Biochemist: The target is an antibiotic biosynthesis monooxygenase from Cyanobacteriota: MSGVRTITTVIAKAGQEDVLKGLMTEVADLARQEAGCLRYDLWQGHANRAEFVALGEWQDDPAFQTYARSSYLEELMREIPELVAHPPDVQWYTWVL

The starting antibody Fv, numbered sequentially along each chain, is: VH: EVKLHQSGAELVNPGASVKISCKAPGYALYYQIIEWVKQRPGHGLEWIGEIFSMFSLINYNEKFKDKATFTADTSSNTAYMQLSSLTSDDSAVYYCAKEHLKYWGQGTTVTVSS VL: DIELTQSPSSMYASLGERVTITCKASQDIKKSLNWFQQKPGKSPKTLIYHASKLADGVPSRFSGSGSGQDYSLIISSLEFEDMGIYYCLQLGELPWTFGGGTKLELK

Predicted starting complex, target first:
């Protein structure tokens, strides 16, 4: 209950899949280095290669906020509007099992 | 040079509310953190808080959590701060800023009449 | 809250002089410190971020240094346009906090 868990879904514009993957991979690598980041996975859709899903888990809200305010995420946010078909979808979850 | 544009000066009565707008240029507001800062002579600069629409994240400085309310209209790329229950202590210049307070708006002067 | 103590609170300096302004944090802020300049009636203008990185469009005579709790802003050769008030700002721990300012006046 105290941890923070998100699933972020991002759909690349046609032709931007590899660029978006590269930028999101860089963010994942840096996020994994943050204290309090328990998990950060990046998945690409098997059938839809334009779809990317980031699974994030942080020990608490301050740890999540460190990620959310990071300069490396800010750099991605400057680039991502030109790379995505729609604004990213961020959903919040409670761990069940 | 990146500049945020704020709404104009306000002269308001004690007990009233005021809403300050902040229009951020560049990429969509949905992806940006907007910070709010208060400046009064003799009291220096004080961080009021921030809003980040993508994560539905709003952080208030505890000092201001009963004074300020942040909203954003991503369709117009405009962030708002409402100040409520105004007193003379609220007379100040208010700034919005972005990119970790790297870029600042021109400021909005709020004067609460006695 | 993290306190930032700026020194001096004001100073006079001559054109061409090297000026140093200091900012001491009450705890380690890991270089999460910005410097900005404010002229009367104007909005703040960021000079230095992350302790030592020069903001775009800022003259190279400005530099920053420091780590841990101790930080400095340096103007290598003072110009007339450098008059104003200089502030430090910490971004290490919420709430973000500001130094009290250093007023720089022409001698």
């Amino acid at each position: 209950m105290s941890g923070v868990r998100t699933i972020t879904t991002v759909i690349a514009k046609a032709g931007q899949e590899d660029v978006l993957k590269g930028l999101m991979t860089e963010v994942a690598d840096l996020a994994r280095q943050e204290a309090g980041c328990l998990r950060y996975d990046l998945w690409q859709g098997h059938a839809n290669r334009a779809e990317f899903v980031a699974l994030g888990e942080w020990q608490d809200d301050p740890a999540f906020q460190t990620y959310a305010r990071s300069s490396y995420l800010e750099e991605l946010m400057r680039e991502i509007p030109e790379l995505v078909a729609h604004p990213p979808d961020v959903q919040w979850y409670t761990w069940v099992l | 040079e990146v500049k945020l544009h704020q709404s104009g000066a306000e002269l308001v009565n004690p007990g009233a509310s005021v809403k300050i707008s902040c229009k951020a240029p560049g990429y969509a507001l949905y992806y940006q953190i907007i910070e709010w800062v208060k400046q009064r002579p003799g009291h220096g600069l004080e961080w009021i808080g921030e809003i980040f629409s993508m994560f539905s994240l709003i952080n208030y400085n505890e000092k201001f959590k009963d004074k300020a309310t942040f909203t954003a209209d991503t369709s117009s790329n405009t962030a708002y701060m409402q100040l409520s229950s105004l007193t003379s202590d609220d007379s100040a210049v208010y700034y919005c800023a972005k990119e970790h307070l790297k870029y600042w708006g021109q400021g909005t002067t709020v004067t609460v009449s006695s | 809250d993290i306190e930032l103590t700026q020194s001096p609170s004001s100073m006079y300096a001559s054109l061409g002089e090297r000026v140093t302004i200091t900012c001491k944090a009450s705890q380690d802020i890991k270089k999460s410190l910005n410097w900005f300049q404010q002229k009367p009636g104007k909005s703040p203008k960021t000079l230095i971020y992350h302790a030592s990185k020069l903001a775009d469009g800022v003259p190279s005579r400005f530099s920053g240094s420091g780590s841990g709790q101790d930080y400095s802003l340096i103007i290598s050769s003072l110009e007339f346009e450098d008059m104003g008030i200089y502030y430090c700002l910490q971004l290490g721990e919420l709430p973000w906090t500001f130094g009290g300012g250093t007023k720089l006046e022409l001698k």

Structural biologist: All the structures and binding changes here are computed predictions, not laboratory measurements.

Biochemist: What does heavy E99Y do?

Structural biologist: It is predicted to diminish binding sharply. Heavy E99, in CDR-H3, forms a salt bridge with target R78, despite lying near the negative target E74. With tyrosine, the antibody cannot be placed reliably. Losing the charge pair or adding a bulky ring could be responsible.

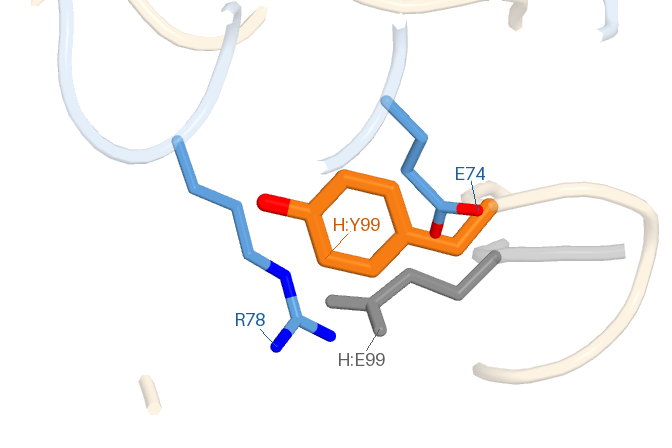
Heavy E99Y beside target E74 and R78, with the old side chain gray, the new one orange and target residues blue. Each close-up shows one of several predicted models, with close polar atoms joined by dashes; some don't hold up in repeat predictions, and the text doesn't count them.

Biochemist: How about heavy Y30E, Y31W and L57I together?

Structural biologist: This variant is predicted to diminish binding. Heavy E30 still touches target P87 but loses the hydrogen bond to the target P88 backbone. Heavy W31 leaves target M77 and I80 for H86 and P87, while heavy I57 adds target F64. Retreating from that hydrophobic patch may be costly, though no mutation is isolated.

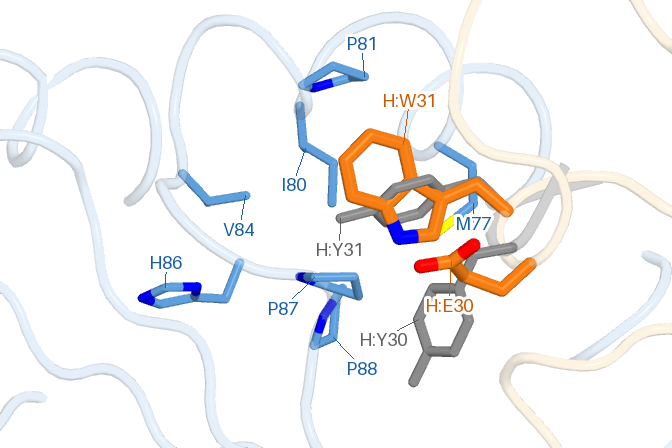
Heavy Y31W and Y30E near target M77, I80, P81, H86, P87 and P88.

Biochemist: And heavy H100Y alone?

Structural biologist: Predicted binding is greatly diminished. Heavy H100 rests against target R69 and hydrogen bonds to its backbone. Tyrosine yields no dependable complex, perhaps because its larger, rigid ring cannot put a donor in the same place.

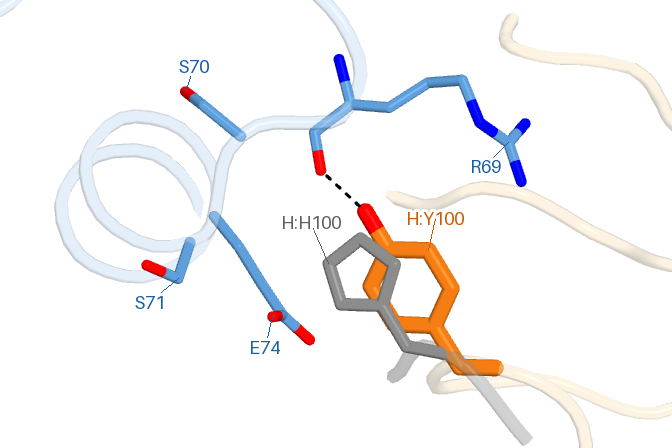
Heavy H100Y beside target R69, S70, S71 and E74.

Biochemist: What happens with heavy Y27P, Y31V and F55L?

Structural biologist: Binding is predicted to stay about the same, so the starting design remains the current lead. Heavy P27 gives up target M77 and R78, and heavy V31 keeps only target M77 and P81. Heavy L55 loses target L73 and V90, but its backbone hydrogen bonds to target W92. New packing, including heavy A28 against target P81, may offset the losses.

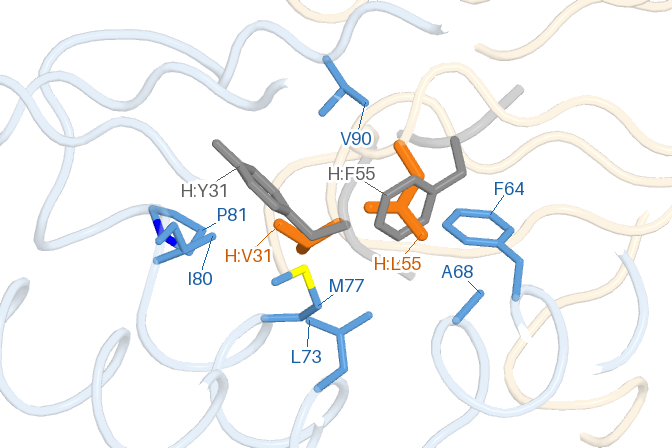
Heavy F55L and Y31V among target F64, A68, L73, M77, I80, P81 and V90.

Biochemist: Suppose CDR-H2 takes heavy E50W, M54N and F55W.

Structural biologist: That is predicted to diminish binding severely, leaving no trustworthy arrangement. Heavy E50 had a salt bridge with target R69, which tryptophan cannot make. Asparagine brings polarity where heavy M54 met the nonpolar target M77, P88 and V90, and heavy W55 needs extra room. Any of these could contribute.

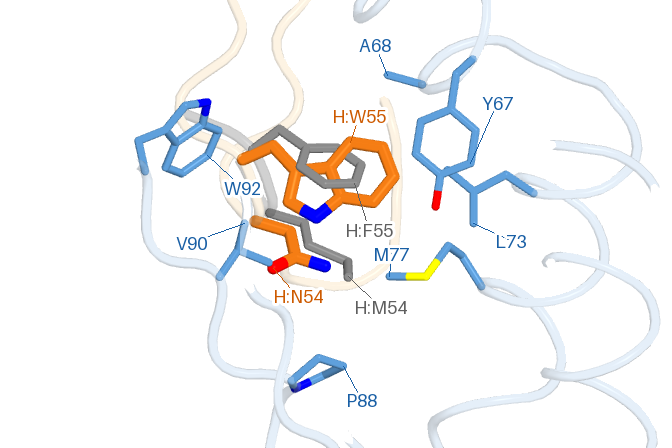
Heavy F55W and M54N near target Y67, L73, M77, P88, V90 and W92.

Biochemist: What about heavy M54L, E99G and H100Y?

Structural biologist: Together they are predicted to diminish binding greatly, and the placement is uncertain. Leucine keeps heavy 54 hydrophobic, but glycine removes the carboxylate that paired with target R78. Heavy H100Y already fares badly alone, so this says little about the leucine.

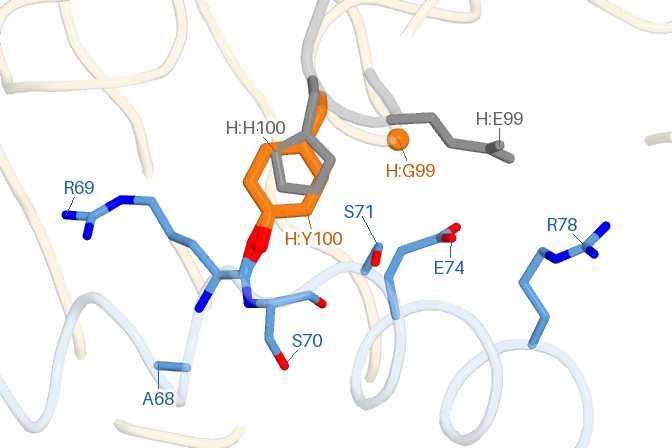
Heavy H100Y and E99G with target R69, E74 and R78.

Biochemist: How does heavy L57V fare?

Structural biologist: Modelled binding is diminished. Heavy L57 lies against target Q65, whereas valine only grazes target F64 and Q65. The shorter side chain probably lacks the reach to cover this helix, and a new contact between heavy F55 and target W92 does not make up for it.

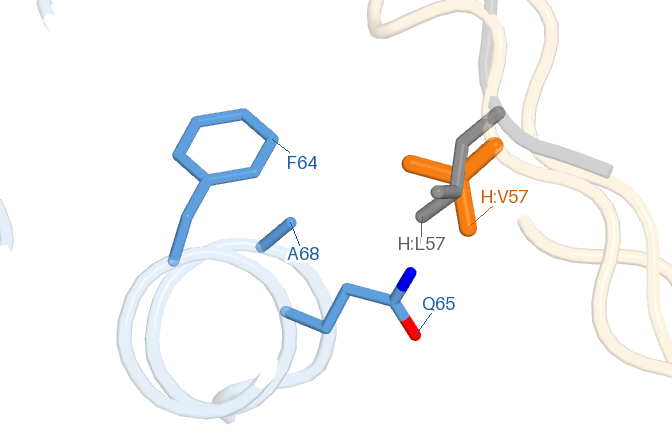
Heavy L57V beside target F64, Q65 and A68.

Biochemist: And heavy Y27H, Y30P and F55N?

Structural biologist: They are predicted to diminish binding steeply, with no reliable complex to inspect. Heavy F55 had nestled among target F64, A68, L73 and V90, a greasy surface ill suited to asparagine. The other mutations replace tyrosines that touched target M77, R78 and P87, and proline may reshape CDR-H1. Their effects cannot be separated.

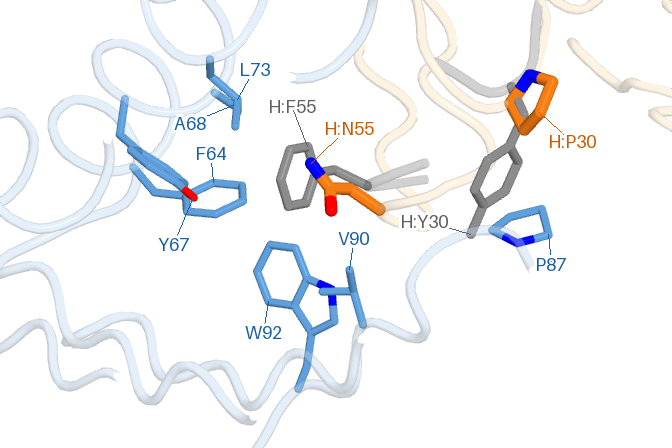
Heavy F55N and Y30P near target F64, A68, L73, P87 and V90.

Biochemist: What does heavy Y30H do by itself?

Structural biologist: It greatly diminishes predicted binding. Heavy Y30 lies against target P87 and hydrogen bonds to the target P88 backbone. A smaller, more polar ring may cover the proline poorly, but the variant's structure is too uncertain to confirm that.

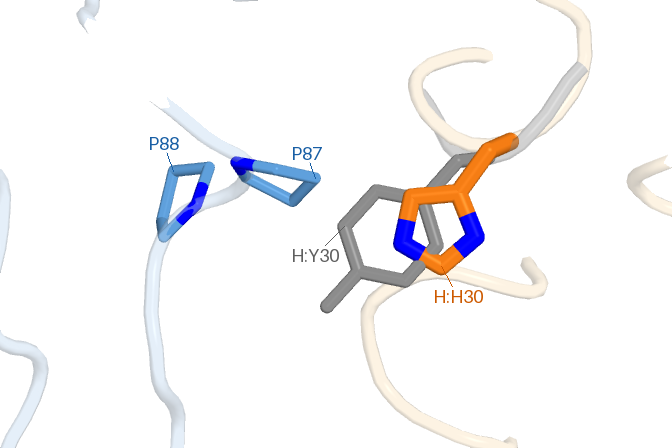
Heavy Y30H next to target P87 and P88.

Biochemist: What about light W96Y?

Structural biologist: This mutation is predicted to boost binding, and the variant becomes the current lead. Light W96, in CDR-L3, simply leaned against target R69. Tyrosine keeps that contact and adds a hydrogen bond, plausibly suiting the arginine's polar end. Heavy F55 also picks up target Y67 and W92.

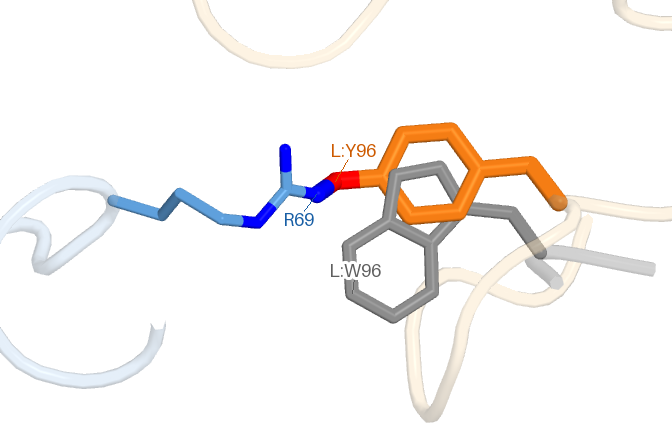
Light W96Y beside target R69.

Biochemist: On that background, what do heavy Q32L, M54F and H100K do?

Structural biologist: They boost predicted binding, and all are carried forward. Heavy F54 meets target M77, P88 and V90 as methionine did, perhaps filling the space more fully. Heavy K100 keeps the hydrogen bond to the target R69 backbone, though not the packing. Heavy 32 has no stable target contact before or after. Elsewhere, heavy F52 gains target M77 as heavy Y27 lets go of target M77 and R78. No single mutation can take the credit.

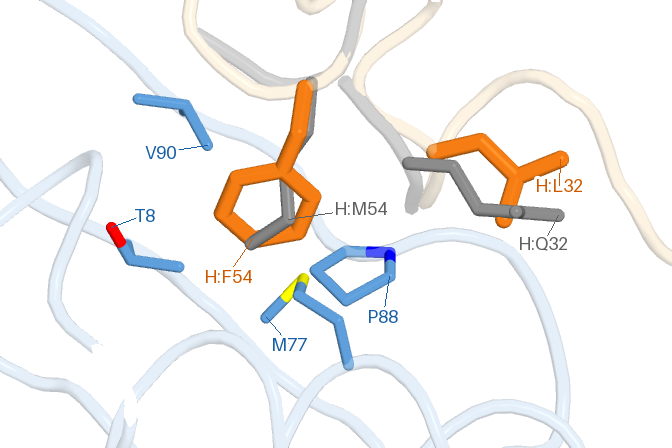
Heavy M54F and Q32L with target T8, M77, P88 and V90.

Biochemist: How about heavy Y30M, L57I and L101F?

Structural biologist: Predicted binding is essentially unchanged, so the current lead stays. Heavy M30 holds target P87 without the hydrogen bond to target P88, suggesting that bond is dispensable here. Heavy I57 touches target F64 as well as Q65, and neither residue at heavy 101 steadily engages the target.

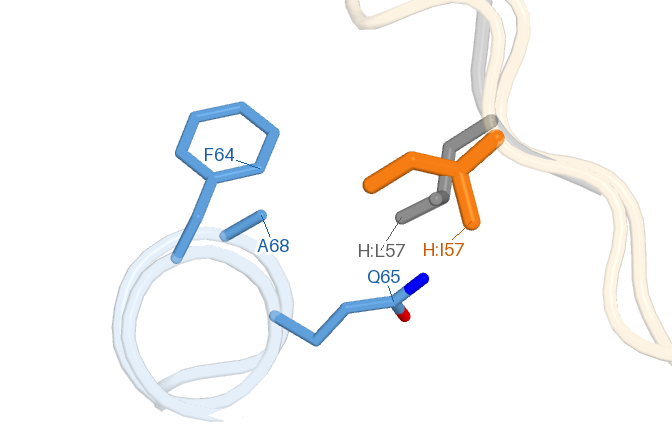
Heavy L57I near target F64, Q65 and A68.

Biochemist: And heavy F55L on its own?

Structural biologist: It is predicted to leave binding much as it is, and is not kept. Leucine retains target F64, A68 and V90 but loses the ring's packing against target Y67, L73 and W92. Its backbone hydrogen bond to target W92 may compensate. The salt bridge from heavy E99 to target R78 also disappears, so losing that bridge may not fully explain heavy E99Y.

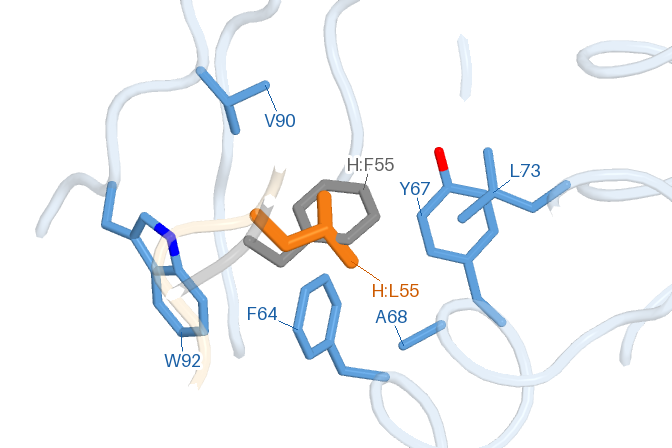
Heavy F55L among target F64, Y67, A68, L73, V90 and W92.

Biochemist: What comes of heavy F54L, N59L and K100R?

Structural biologist: Computed binding holds about level, and the current lead stands. Heavy L54 loses target P88, and heavy L59 cannot make asparagine's hydrogen bond to target Q65. Heavy R100 keeps the bond to the target R69 backbone and adds a salt bridge with target E74, but sits near the positive charge of target R69. Gains and losses may cancel.

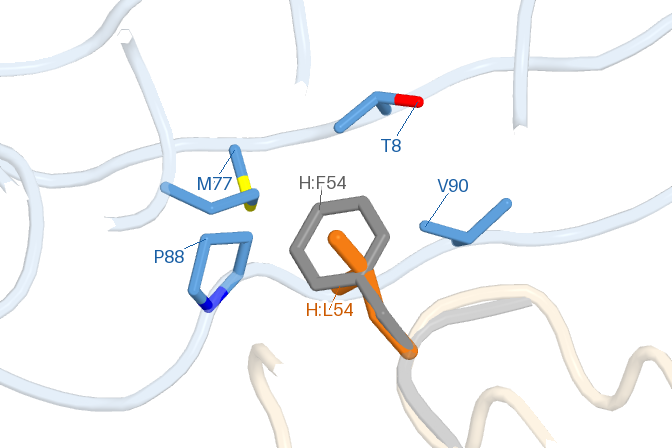
Heavy F54L beside target T8, M77, P88 and V90.

Biochemist: What about heavy Y31F, I33W and F55W?

Structural biologist: This variant is predicted to diminish binding sharply. Heavy F31 keeps tyrosine's partners, heavy W33 meets target R69 where isoleucine only brushed target A68, and heavy W55 trades target A68 for T6. Those contacts don't explain so large a drop, though crowding by the tryptophans is possible.

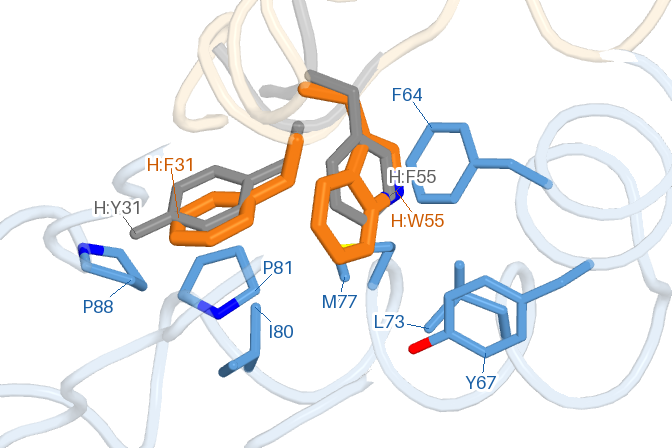
Heavy F55W and Y31F near target F64, Y67, L73, M77, I80, P81 and P88.

Biochemist: How does heavy Y31D do?

Structural biologist: Expected binding is strongly diminished. Heavy Y31 spans target M77, I80, P81 and P88, while aspartate reaches only target M77. Since the small valine was tolerated in an earlier combination, putting a charge against this nonpolar patch may matter more than losing size.

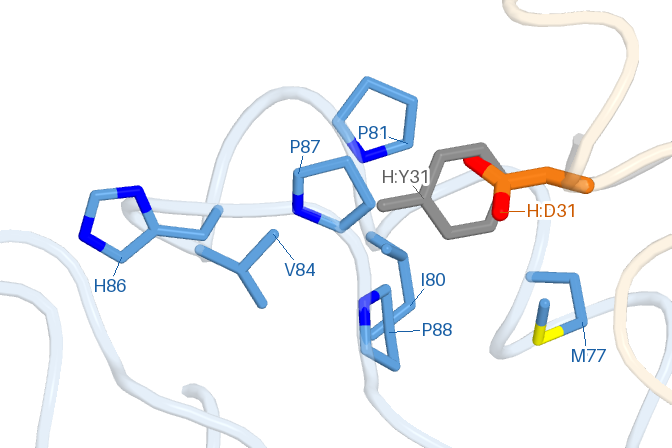
Heavy Y31D with target M77, I80, P81 and P88.

Biochemist: And heavy Y30L, S56E and L57I?

Structural biologist: These are predicted to boost binding, so they join the current lead. Heavy L30 keeps target P87 without tyrosine's hydrogen bond, and heavy I57 stays against target Q65. Heavy E56 now lies against target W92, where serine had no lasting contact. That added reach is a plausible contributor, but the mutation never appears alone.

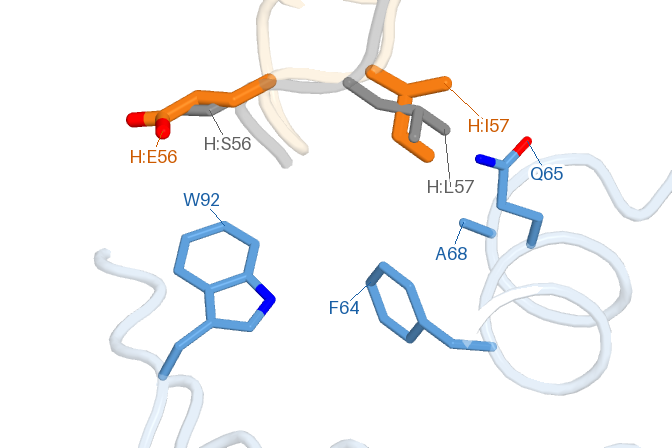
Heavy L57I and S56E beside target F64, Q65, A68 and W92.

Biochemist: What do heavy Y31W and N59V do with light Y96F?

Structural biologist: They are predicted to diminish binding greatly, and no convincing complex emerges. Heavy V59 and light F96 lack the groups that hydrogen bonded to target Q65 and R69, respectively, while heavy W31 may fit poorly around target M77 and I80. The blame could be shared.

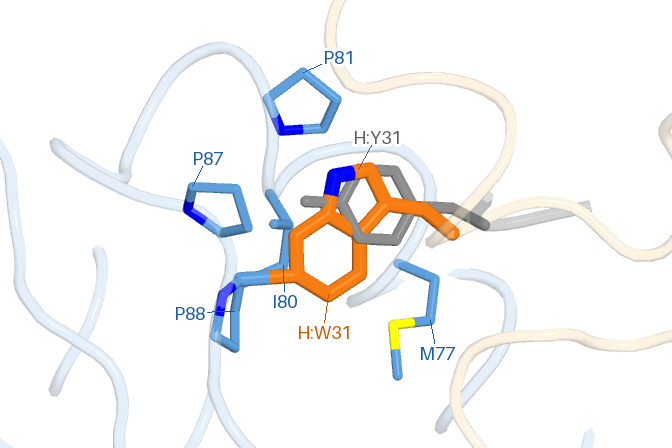
Heavy Y31W near target M77, I80, P81, P87 and P88.

Biochemist: Which design comes out best overall?

Structural biologist: The one combining light W96Y with heavy Y30L, Q32L, M54F, S56E, L57I and H100K. It is predicted to bind far better than the start, with a confidently modelled interface: VH: EVKLHQSGAELVNPGASVKISCKAPGYALLYLIIEWVKQRPGHGLEWIGEIFSFFEIINYNEKFKDKATFTADTSSNTAYMQLSSLTSDDSAVYYCAKEKLKYWGQGTTVTVSS VL: DIELTQSPSSMYASLGERVTITCKASQDIKKSLNWFQQKPGKSPKTLIYHASKLADGVPSRFSGSGSGQDYSLIISSLEFEDMGIYYCLQLGELPYTFGGGTKLELK

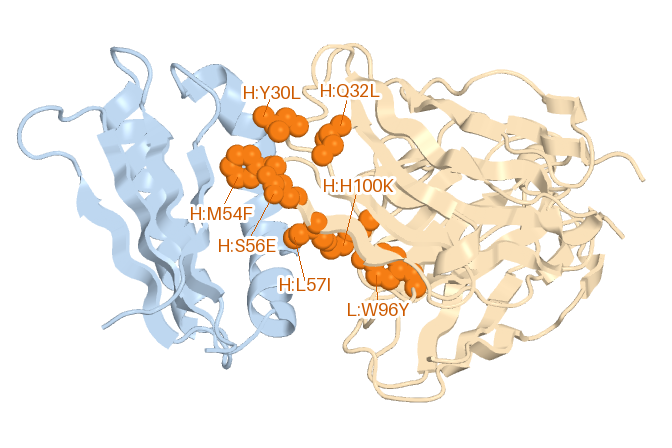
The whole final complex, with the target pale blue, the binder pale orange and side chains that differ from the start as orange spheres.

Biochemist: So what does this target want from a binder?

Structural biologist: The predictions favor hydrophobic packing with well-placed polar partners beside it. Heavy Y31 covers target M77, I80, P81 and P88, heavy F54 meets target M77, P88 and V90, and heavy F55 sits among target F64, Y67, A68, L73, V90 and W92. Leucine is tolerated at heavy 55 and, in combination, at heavy 54. Around them, the favored set has leucine at heavy 30 against target P87, glutamate at heavy 56 against target W92 and isoleucine at heavy 57 against target Q65.

For target R69, they favor a carboxylate at heavy 50, a tyrosine hydroxyl at light 96 and a donor to its backbone, such as lysine, at heavy 100. Heavy N59 hydrogen bonds to target Q65, and heavy E99 pairs with target R78.

They argue against aspartate at heavy 31, histidine at heavy 30, valine at heavy 57 and tyrosine at heavy 99 or 100. Every variant that introduces tryptophan also diminishes predicted binding, although always alongside other mutations, so fit appears to matter more than sheer bulk.